The target is the HTH-type transcriptional regulator LutR, from Vibrio.

Target sequence: MSPEKSYMKVVNYLLNQIQNGVYVQGDRLPAERKLVEELGVSRTNVREAMVVLEIHGIAEIISGSGVILKKDDFTGIHIGSLADSVLSISEVLETRKVIEPQIAALAAIRITEDELNELENYLMLMKSSQFISDRELRKATSIDADCQFHNCIARACRNAMLSQIQKEIFSTHLNNETRKRMDKLASEPAADGYWIGDHTRIFAAIKNKDPQQAEQAVLNHINNVITALS

Starting minibinder: MSPEELKIALKIALMAGPSTMKKVKNIIVKKYFKNSELKPEFEATAEEMLKLMEKLKGTSDPEEKKKIKEELEEKLNELVDIYEKVKQ

Predicted complex (target, then binder):
Amino acid sequence: MSPEKSYMKVVNYLLNQIQNGVYVQGDRLPAERKLVEELGVSRTNVREAMVVLEIHGIAEIISGSGVILKKDDFTGIHIGSLADSVLSISEVLETRKVIEPQIAALAAIRITEDELNELENYLMLMKSSQFISDRELRKATSIDADCQFHNCIARACRNAMLSQIQKEIFSTHLNNETRKRMDKLASEPAADGYWIGDHTRIFAAIKNKDPQQAEQAVLNHINNVITALS
Amino acid sequence: MSPEELKIALKIALMAGPSTMKKVKNIIVKKYFKNSELKPEFEATAEEMLKLMEKLKGTSDPEEKKKIKEELEEKLNELVDIYEKVKQ
């Protein structure tokens, strides 16, 4: 029996307040600090709740200004039970195939020497994590190094919107079974075929300032991930 | 797990940030410091390291950053030294 997700406490509170007419369409929802204080939850829980409401079209997150209620009738919307499956792995990977190759192509043109050194460092950390014999530690370190590698490329592309989208893709909530399969894929020791090798080829393309090679290397990597998860 | 492997894990966590460091610390304590008299010392040193990592995130002055990074390296080495004692 799965424990209730902490952000759902915030979601249910807000939906109840909206249903009771405390907030109407166009109103600003309570500030993050107020919800943290009133509900005894983390800032992360509140932010996750607002993303869930935005995904369902109930709210709009306005950078620097807060969250605006867009829809106060959510008949037929099943929040909570759909949280683990709102974004399927197939939807996530499809989005990655569309966006990430183009991000890498831009990065290959725009990356600075300092950013290239940073990217190489993340690749080296990813390689180093394979020497950690403790499987749990290897997973924790290699998954983070992978995330930082891709985020570095996104920053180097010099498009803030694309960089933000990349961060959101890597923050996507996946069901526990899929997440476990992804974690295993990222942490396999010494079998450096498609995982470490893929990232090495991506780095090499970007180092060579070859946008077409970078695009293809990332696409090939994502296709390998799709195949491994099938 | 060797002290060298633990040092690698701590270095990766240091570069990744406080959230990853907390995960790595919890795994290490749970698996390698269970019933150890050195557990309080490891946890105290790790907590000091986490505070420095949070301070580093809020620091923009390059000289202050350098000083904090040096302190972080010292704490990392202390954690490795404590683990070496548990391994013995």
């Amino acid at each position: 029996m799965s424990p209730e997700k902490s952000y759902m406490k915030v979601v249910n509170y807000l939906l109840n307040q909206i249903q009771n007419g405390v907030y109407v369409q166009g109103d600003r929802l309570p500030a993050e600090r107020k919800l943290v204080e009133e509900l005894g939850v983390s800032r992360t829980n509140v932010r996750e709740a607002m993303v869930v409401l935005e995904i369902h079209g109930i709210a709009e997150i306005i950078s620097g200004s807060g969250v605006i209620l867009k829809k106060d009738d959510f008949t037929g919307i099943h929040i909570g039970s759909l949280a683990d499956s709102v974004l399927s792995i197939s939807e996530v990977l499809e989005t990655r195939k569309v966006i990430e190759p183009q991000i890498a192509a831009l990065a290959a043109i725009r990356i600075t020497e300092d950013e290239l050194n940073e990217l190489e460092n993340y690749l080296m950390l990813m390689k180093s994590s394979q020497f950690i014999s403790d499987r749990e530690l290897r997973k924790a370190t290699s998954i983070d190094a992978d995330c930082q590698f891709h985020n570095c490329i996104a920053r180097a592309c010099r498009n803030a919107m694309l960089s933000q989208i990349q961060k959101e893709i890597f923050s996507t909530h996946l069901n526990n079974e899929t997440r476990k399969r992804m974690d295993k894929l990222a942490s396999e020791p010494a079998a450096d075929g498609y995982w470490i090798g893929d990232h090495t080829r991506i780095f090499a393309a970007i180092k060579n300032k070859d946008p077409q090679q970078a695009e293809q290397a990332v696409l090939n990597h994502i296709n390998n991930v799709i195949t491994a998860l099938s | 797990m060797s002290p060298e492997e633990l040092k690698i894990a701590l270095k990766i966590a240091l570069m990744a940030g406080p959230s990853t460091m907390k995960k790595v610390k919890n795994i290490i304590v749970k698996k390698y410091f269970k019933n150890s008299e050195l557990k309080p010392e490891f946890e105290a040193t790790a907590e000091e390291m986490l505070k420095l990592m949070e301070k580093l995130k809020g620091t923009s002055d390059p000289e202050e950053k350098k000083k904090i990074k040096e302190e972080l390296e010292e704490k990392l080495n202390e954690l490795v030294d404590i683990y070496e004692k548990v391994k013995q």

All structures and binding outcomes here are computed predictions, with no experiment behind them.

Should we worry that the binder swaps I28W and K31R might wreck binding? Yes, binding is predicted to be far worse. In the starting design, on helix 2, I28 rests against target L137 and K31 forms salt bridges with target D134 and E136. The variant has no reliable placement on the target. Arginine keeps the charge, so the bulky tryptophan is a natural suspect, but neither swap is tested alone.

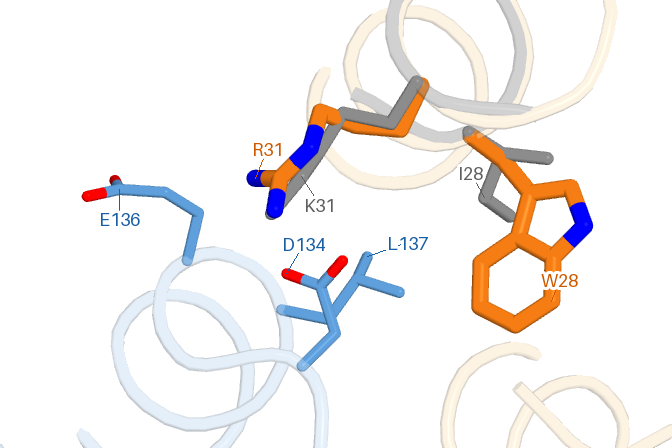
K31R and I28W beside target D134, E136 and L137, with old side chains in gray, new ones in orange and target residues in blue. Dashes in these pictures mark polar contacts in a single prediction; the description keeps to bonds found in a majority of the models.

What impact do A9E, A16H, I27F and K31E have on binding strength? Predicted strength falls sharply from the starting design, which remains the incumbent. There, binder A9 and A16 only graze the target, while I27 lies against target E136 and L137. No convincing complex emerges after the swaps. K31E would put a negative charge beside target D134 and E136, so repulsion may contribute, as may crowding from the other swaps.

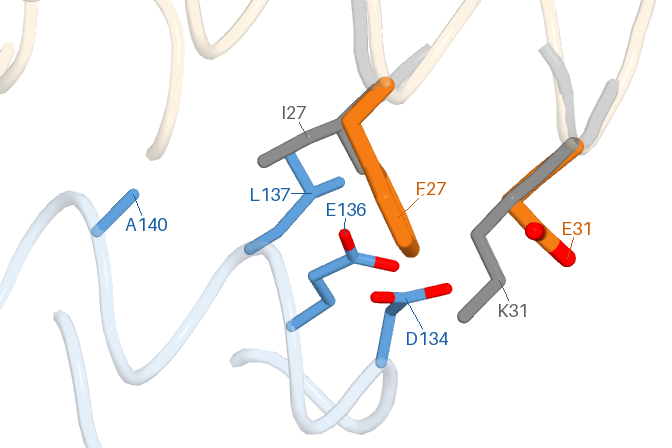
I27F and K31E, overlaid on the earlier pose, near target D134, E136, L137 and A140.

With K39R, is binding tightened or loosened? Seemingly neither, according to the prediction, so the incumbent stays. The position lies on binder helix 3, where neither lysine nor arginine keeps a lasting contact with the target.

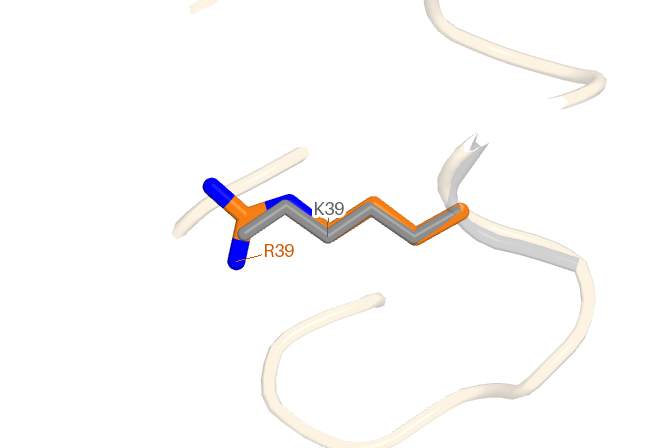
K39R, with the old binder laid onto the new pose and no target residue close enough to draw.

Could you tell me whether E5L, I12T, A16K and Y32H improve affinity? They do not: predicted affinity drops steeply. In the incumbent, E5 hydrogen-bonds to target S133, I12 nestles against target L125, S129 and T141, and Y32 hydrogen-bonds to target D134. The variant removes a carboxylate, trims a hydrophobic side chain, adds a charge and shortens an aromatic residue all at once. Its position on the target is uncertain, so blame cannot be assigned.

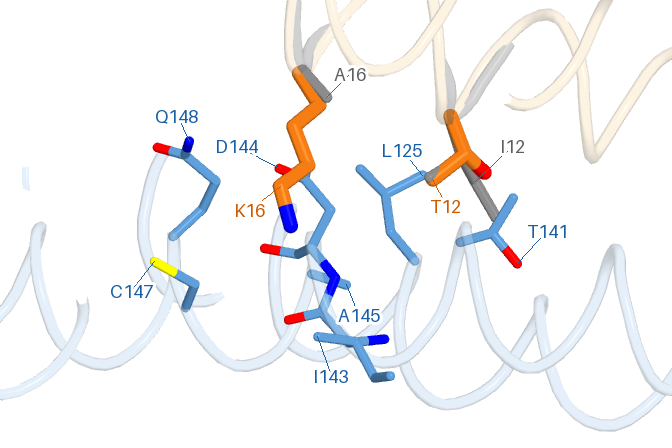
I12T and A16K, overlaid on the earlier pose, with target residues including L125, T141, D144 and Q148.

Could A9Y, A16H, I28F and K31Y weaken the interaction? Yes, they are predicted to weaken it greatly, leaving no dependable bound arrangement. Tyrosine cannot reproduce the salt bridges from binder K31 to target D134 and E136. Every swap also introduces a ring, which may be hard to fit where binder I28 already meets target L137.

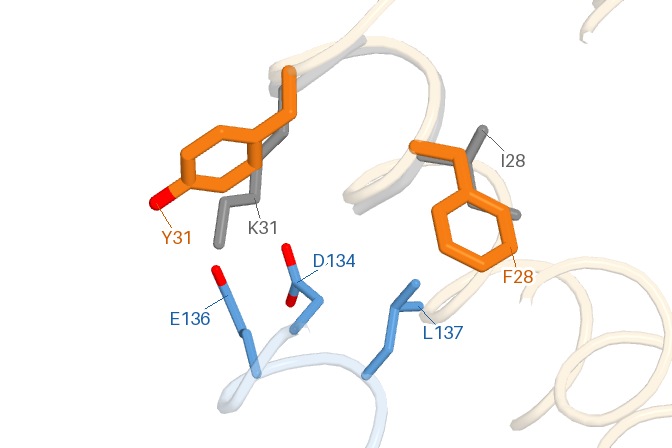
K31Y and I28F, overlaid on the earlier pose, beside target D134, E136 and L137.

Do E5D and I27L make this a better binder? No, a much worse one in the prediction, with no credible docking. Both swaps look conservative. However, aspartate is shorter than glutamate and may not reach target S133, while leucine branches differently from isoleucine and may fit less well against target E136 and L137. Preserving charge and hydrophobicity is not enough here.

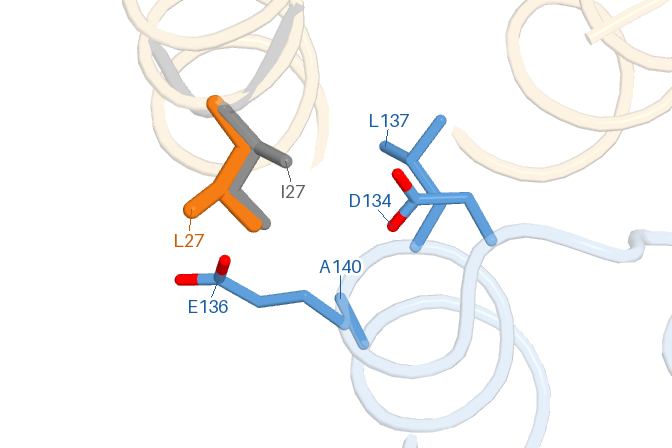
I27L, overlaid on the earlier pose, near target D134, E136, L137 and A140.

Is there reason to fear that I12L, V24W, K31W and Y32H might spoil binding? Yes, modelled binding deteriorates badly, and the starting design is still the incumbent. Its small V24 sits against target L137, while its K31 and Y32 engage target D134. The tryptophans could crowd this patch, and K31W removes a complementary charge. With no trustworthy complex to inspect, the part played by each swap stays unknown.

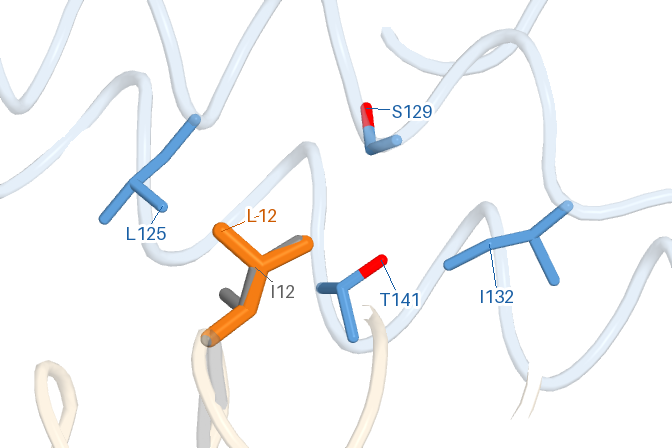
I12L, overlaid on the earlier pose, among target L125, S129, I132 and T141.

How do I8L and K30R affect binding strength? Predicted strength increases, and this variant becomes the incumbent. On helix 1, I8 touches target S128 and I132, whereas L8 meets F131 and I132, a more hydrophobic pairing. On helix 2, K30 has no persistent partner, but R30 forms a salt bridge with target E136, perhaps through arginine's longer reach. Either change could explain the gain, which comes although binder I12 loses its packing against target S129, and binder K31 its packing against target D134.

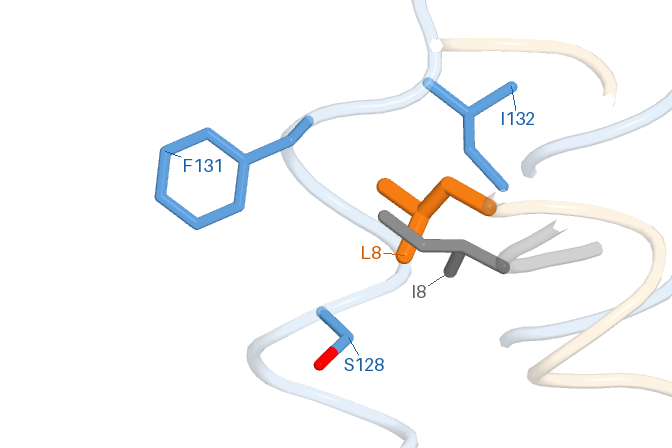
I8L beside target S128, F131 and I132.

With M1Y and E5L added to the new incumbent, is binding tightened or loosened? Greatly loosened, by the look of the prediction, which cannot place the variant with confidence. Binder M1, in the loop before helix 1, leans on target L137, and binder E5 hydrogen-bonds to target S133. Leucine's side chain cannot make that bond, and tyrosine may fit less easily than flexible methionine.

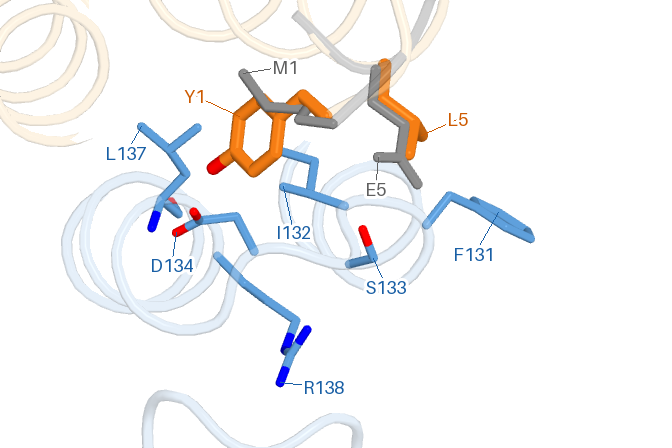
E5L and M1Y, overlaid on the earlier pose, with target residues including I132, S133 and L137.

Would you say that E5Y and I12A improve affinity? No, computed affinity drops a long way, and no clear binding mode remains. Alanine is probably too small to fill the space that binder I12 occupies against target L125, S128 and T141. Tyrosine can hydrogen-bond, but its shape may keep it from replacing binder E5 at target S133.

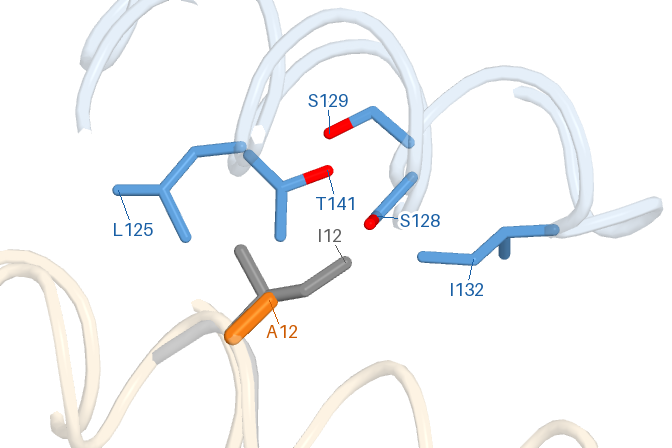
I12A, overlaid on the earlier pose, among target L125, S128, S129, I132 and T141.

Could M15Q, I27V, I28V and Y32H weaken the interaction? Unlikely: they are predicted to strengthen it, and all are carried forward. Binder Q15 keeps methionine's contact with target L125, and V27 still meets target E136 and L137. Binder V28 now only brushes target L137, however, and H32 gives up tyrosine's hold on target D134.

These local contacts do not explain the gain. Elsewhere, binder A9 reaches target L137, binder S19 hydrogen-bonds to target D144 and binder T20 meets target T141, while binder I12 leaves target L125. The smaller side chains may let the helices settle differently.

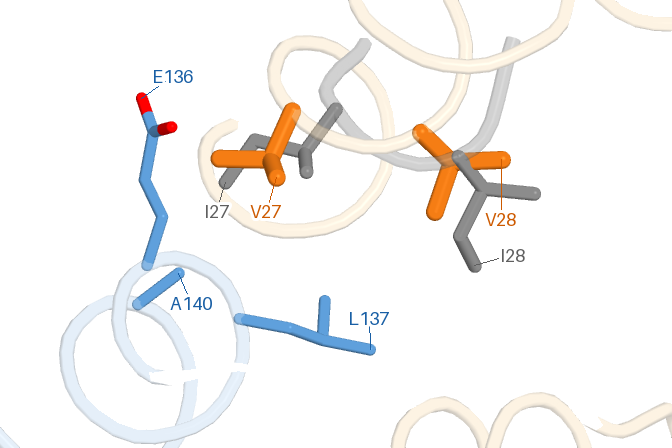
I27V and I28V beside target E136, L137 and A140.

Does A16L make this a better binder? Yes, it is predicted to, and the swap joins the incumbent. On helix 1, A16 scarcely reaches target L125, whereas L16 lies against target Y122, L125, T141, D144, A145 and Q148. As the only swap, it earns the credit, probably by filling a partly hydrophobic hollow between target helices.

Its neighbours adjust too. Binder I12 regains target L125, binder Q15 hydrogen-bonds to target N121, and binder T20 trades a backbone hydrogen bond to target D144 for packing against it. The recently gained contacts of binder A9 and S19 disappear.

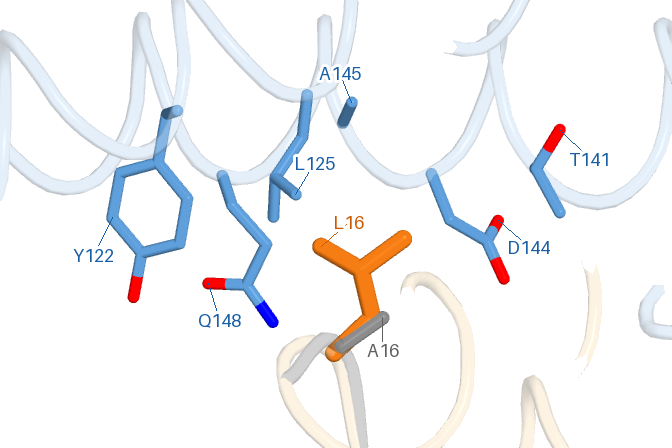
A16L, with the old binder laid onto the new pose, among target Y122, L125, T141, D144, A145 and Q148.

Should we be concerned that M1L, I12N, K23R and V27I might ruin binding? No, predicted binding is about the same, and the incumbent stays. Binder L1 still touches target L137, and I27 keeps target E136 and L137. Binder R23 retains lysine's salt bridge to target D144, though it no longer touches target G21 or A140. Binder N12 still packs against target L125 and T141 and now hydrogen-bonds to target S128 and S129. Those serines may offset the cost of burying a polar side chain.

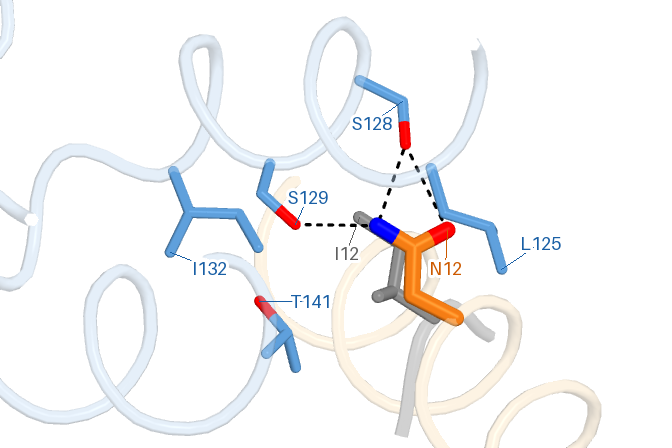
I12N among target L125, S128, S129, I132 and T141.

What does K23S do to binding strength? Predicted strength decreases, so the swap is dropped. From helix 2, K23 forms a salt bridge with target D144 and lies along target N20, G21 and A140. Serine merely skims A140, and packing also lapses between binder T20 and target D144, and between binder K31 and target E136. Since the variant carrying arginine holds steady, this position seems to need length, positive charge or both.

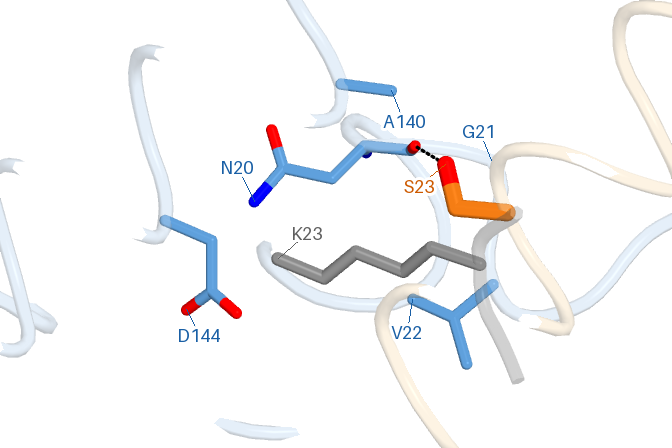
K23S near target N20, G21, V22, A140 and D144.

With V27I and H32Y, is binding tightened or loosened? Tightened, going by the prediction, and this variant becomes the incumbent. Both swaps restore starting residues on helix 2. I27 touches target E136 and L137 as valine does, while Y32 recovers the hydrogen bond to target D134 that histidine lacks. Binder T20 stops packing against target T141, as does binder K31 against target E136. The restored bond is a plausible cause, though it is not isolated. A successful group of swaps can evidently include some worth reversing later.

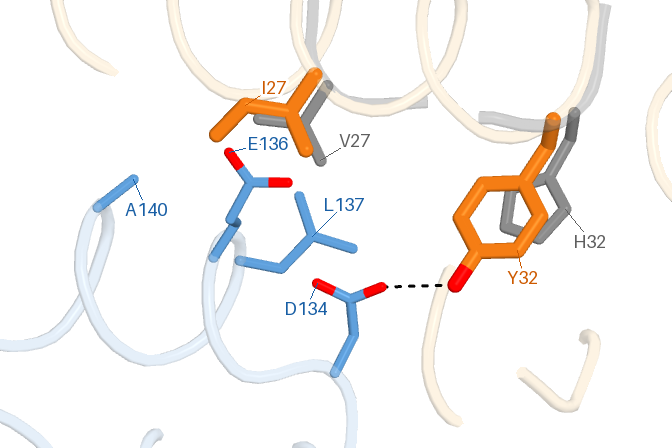
V27I and H32Y beside target D134, E136, L137 and A140.

Can you tell me whether E5R and L16F improve affinity? They do not: expected affinity is far lower, and the incumbent stays. Binder R5 abandons glutamate's hydrogen bonds to target S133, instead leaning on target F131 and bonding to its backbone. Binder F16 occupies much the same hollow as leucine, exchanging target T141 for Q148. Binder A9 gains target I132, but binder I12 loses target L125 and binder Q15 loses its bond to target N121. The charge reversal, the larger ring or both may displace helix 1.

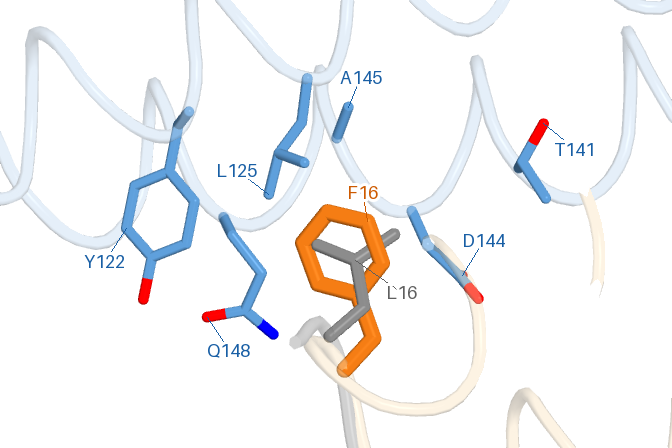
L16F among target Y122, L125, T141, D144, A145 and Q148.

The best design overall is the incumbent left by V27I and H32Y. It differs from the start by I8L, M15Q, A16L, I28V and K30R, and is predicted to bind far better, through a confidently modelled interface.

Final sequence: MSPEELKLALKIALQLGPSTMKKVKNIVVRKYFKNSELKPEFEATAEEMLKLMEKLKGTSDPEEKKKIKEELEEKLNELVDIYEKVKQ

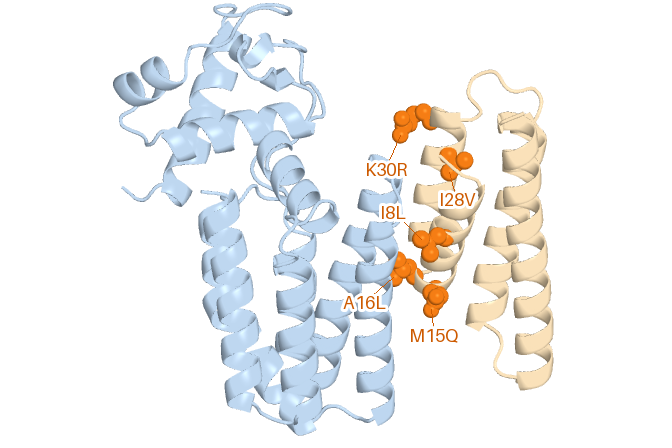
The whole final complex, with the target in pale blue, the binder in pale orange and side chains that differ from the start as orange spheres.

What, then, does LutR want from a binder? Along binder helix 1, the predictions favor medium-sized aliphatic side chains: L8 against target F131 and I132, I12 against target L125 and T141, and, most clearly, L16 in the hollow by target Y122 and A145. Asparagine also appears tolerable at binder position 12. Hydrogen bonds flank this strip, from binder E5 to target S133 and from binder Q15 to target N121.

On helix 2, they favor compact hydrophobic residues, with binder V24, I27 and V28 joining M1 around target L137. The target's acidic residues call for positive charges and hydrogen-bond donors: binder K23 and T20 for target D144, binder R30 and K31 for target E136, and binder K31 and Y32 for target D134.

The clearest thing to avoid is shortening binder K23 to serine. The predictions also disfavor every variant that replaces binder E5 or K31, or puts an aromatic ring at binder position 16, 24, 27 or 28. Those swaps always come with others, so each is a reason for caution whose individual cost remains unknown.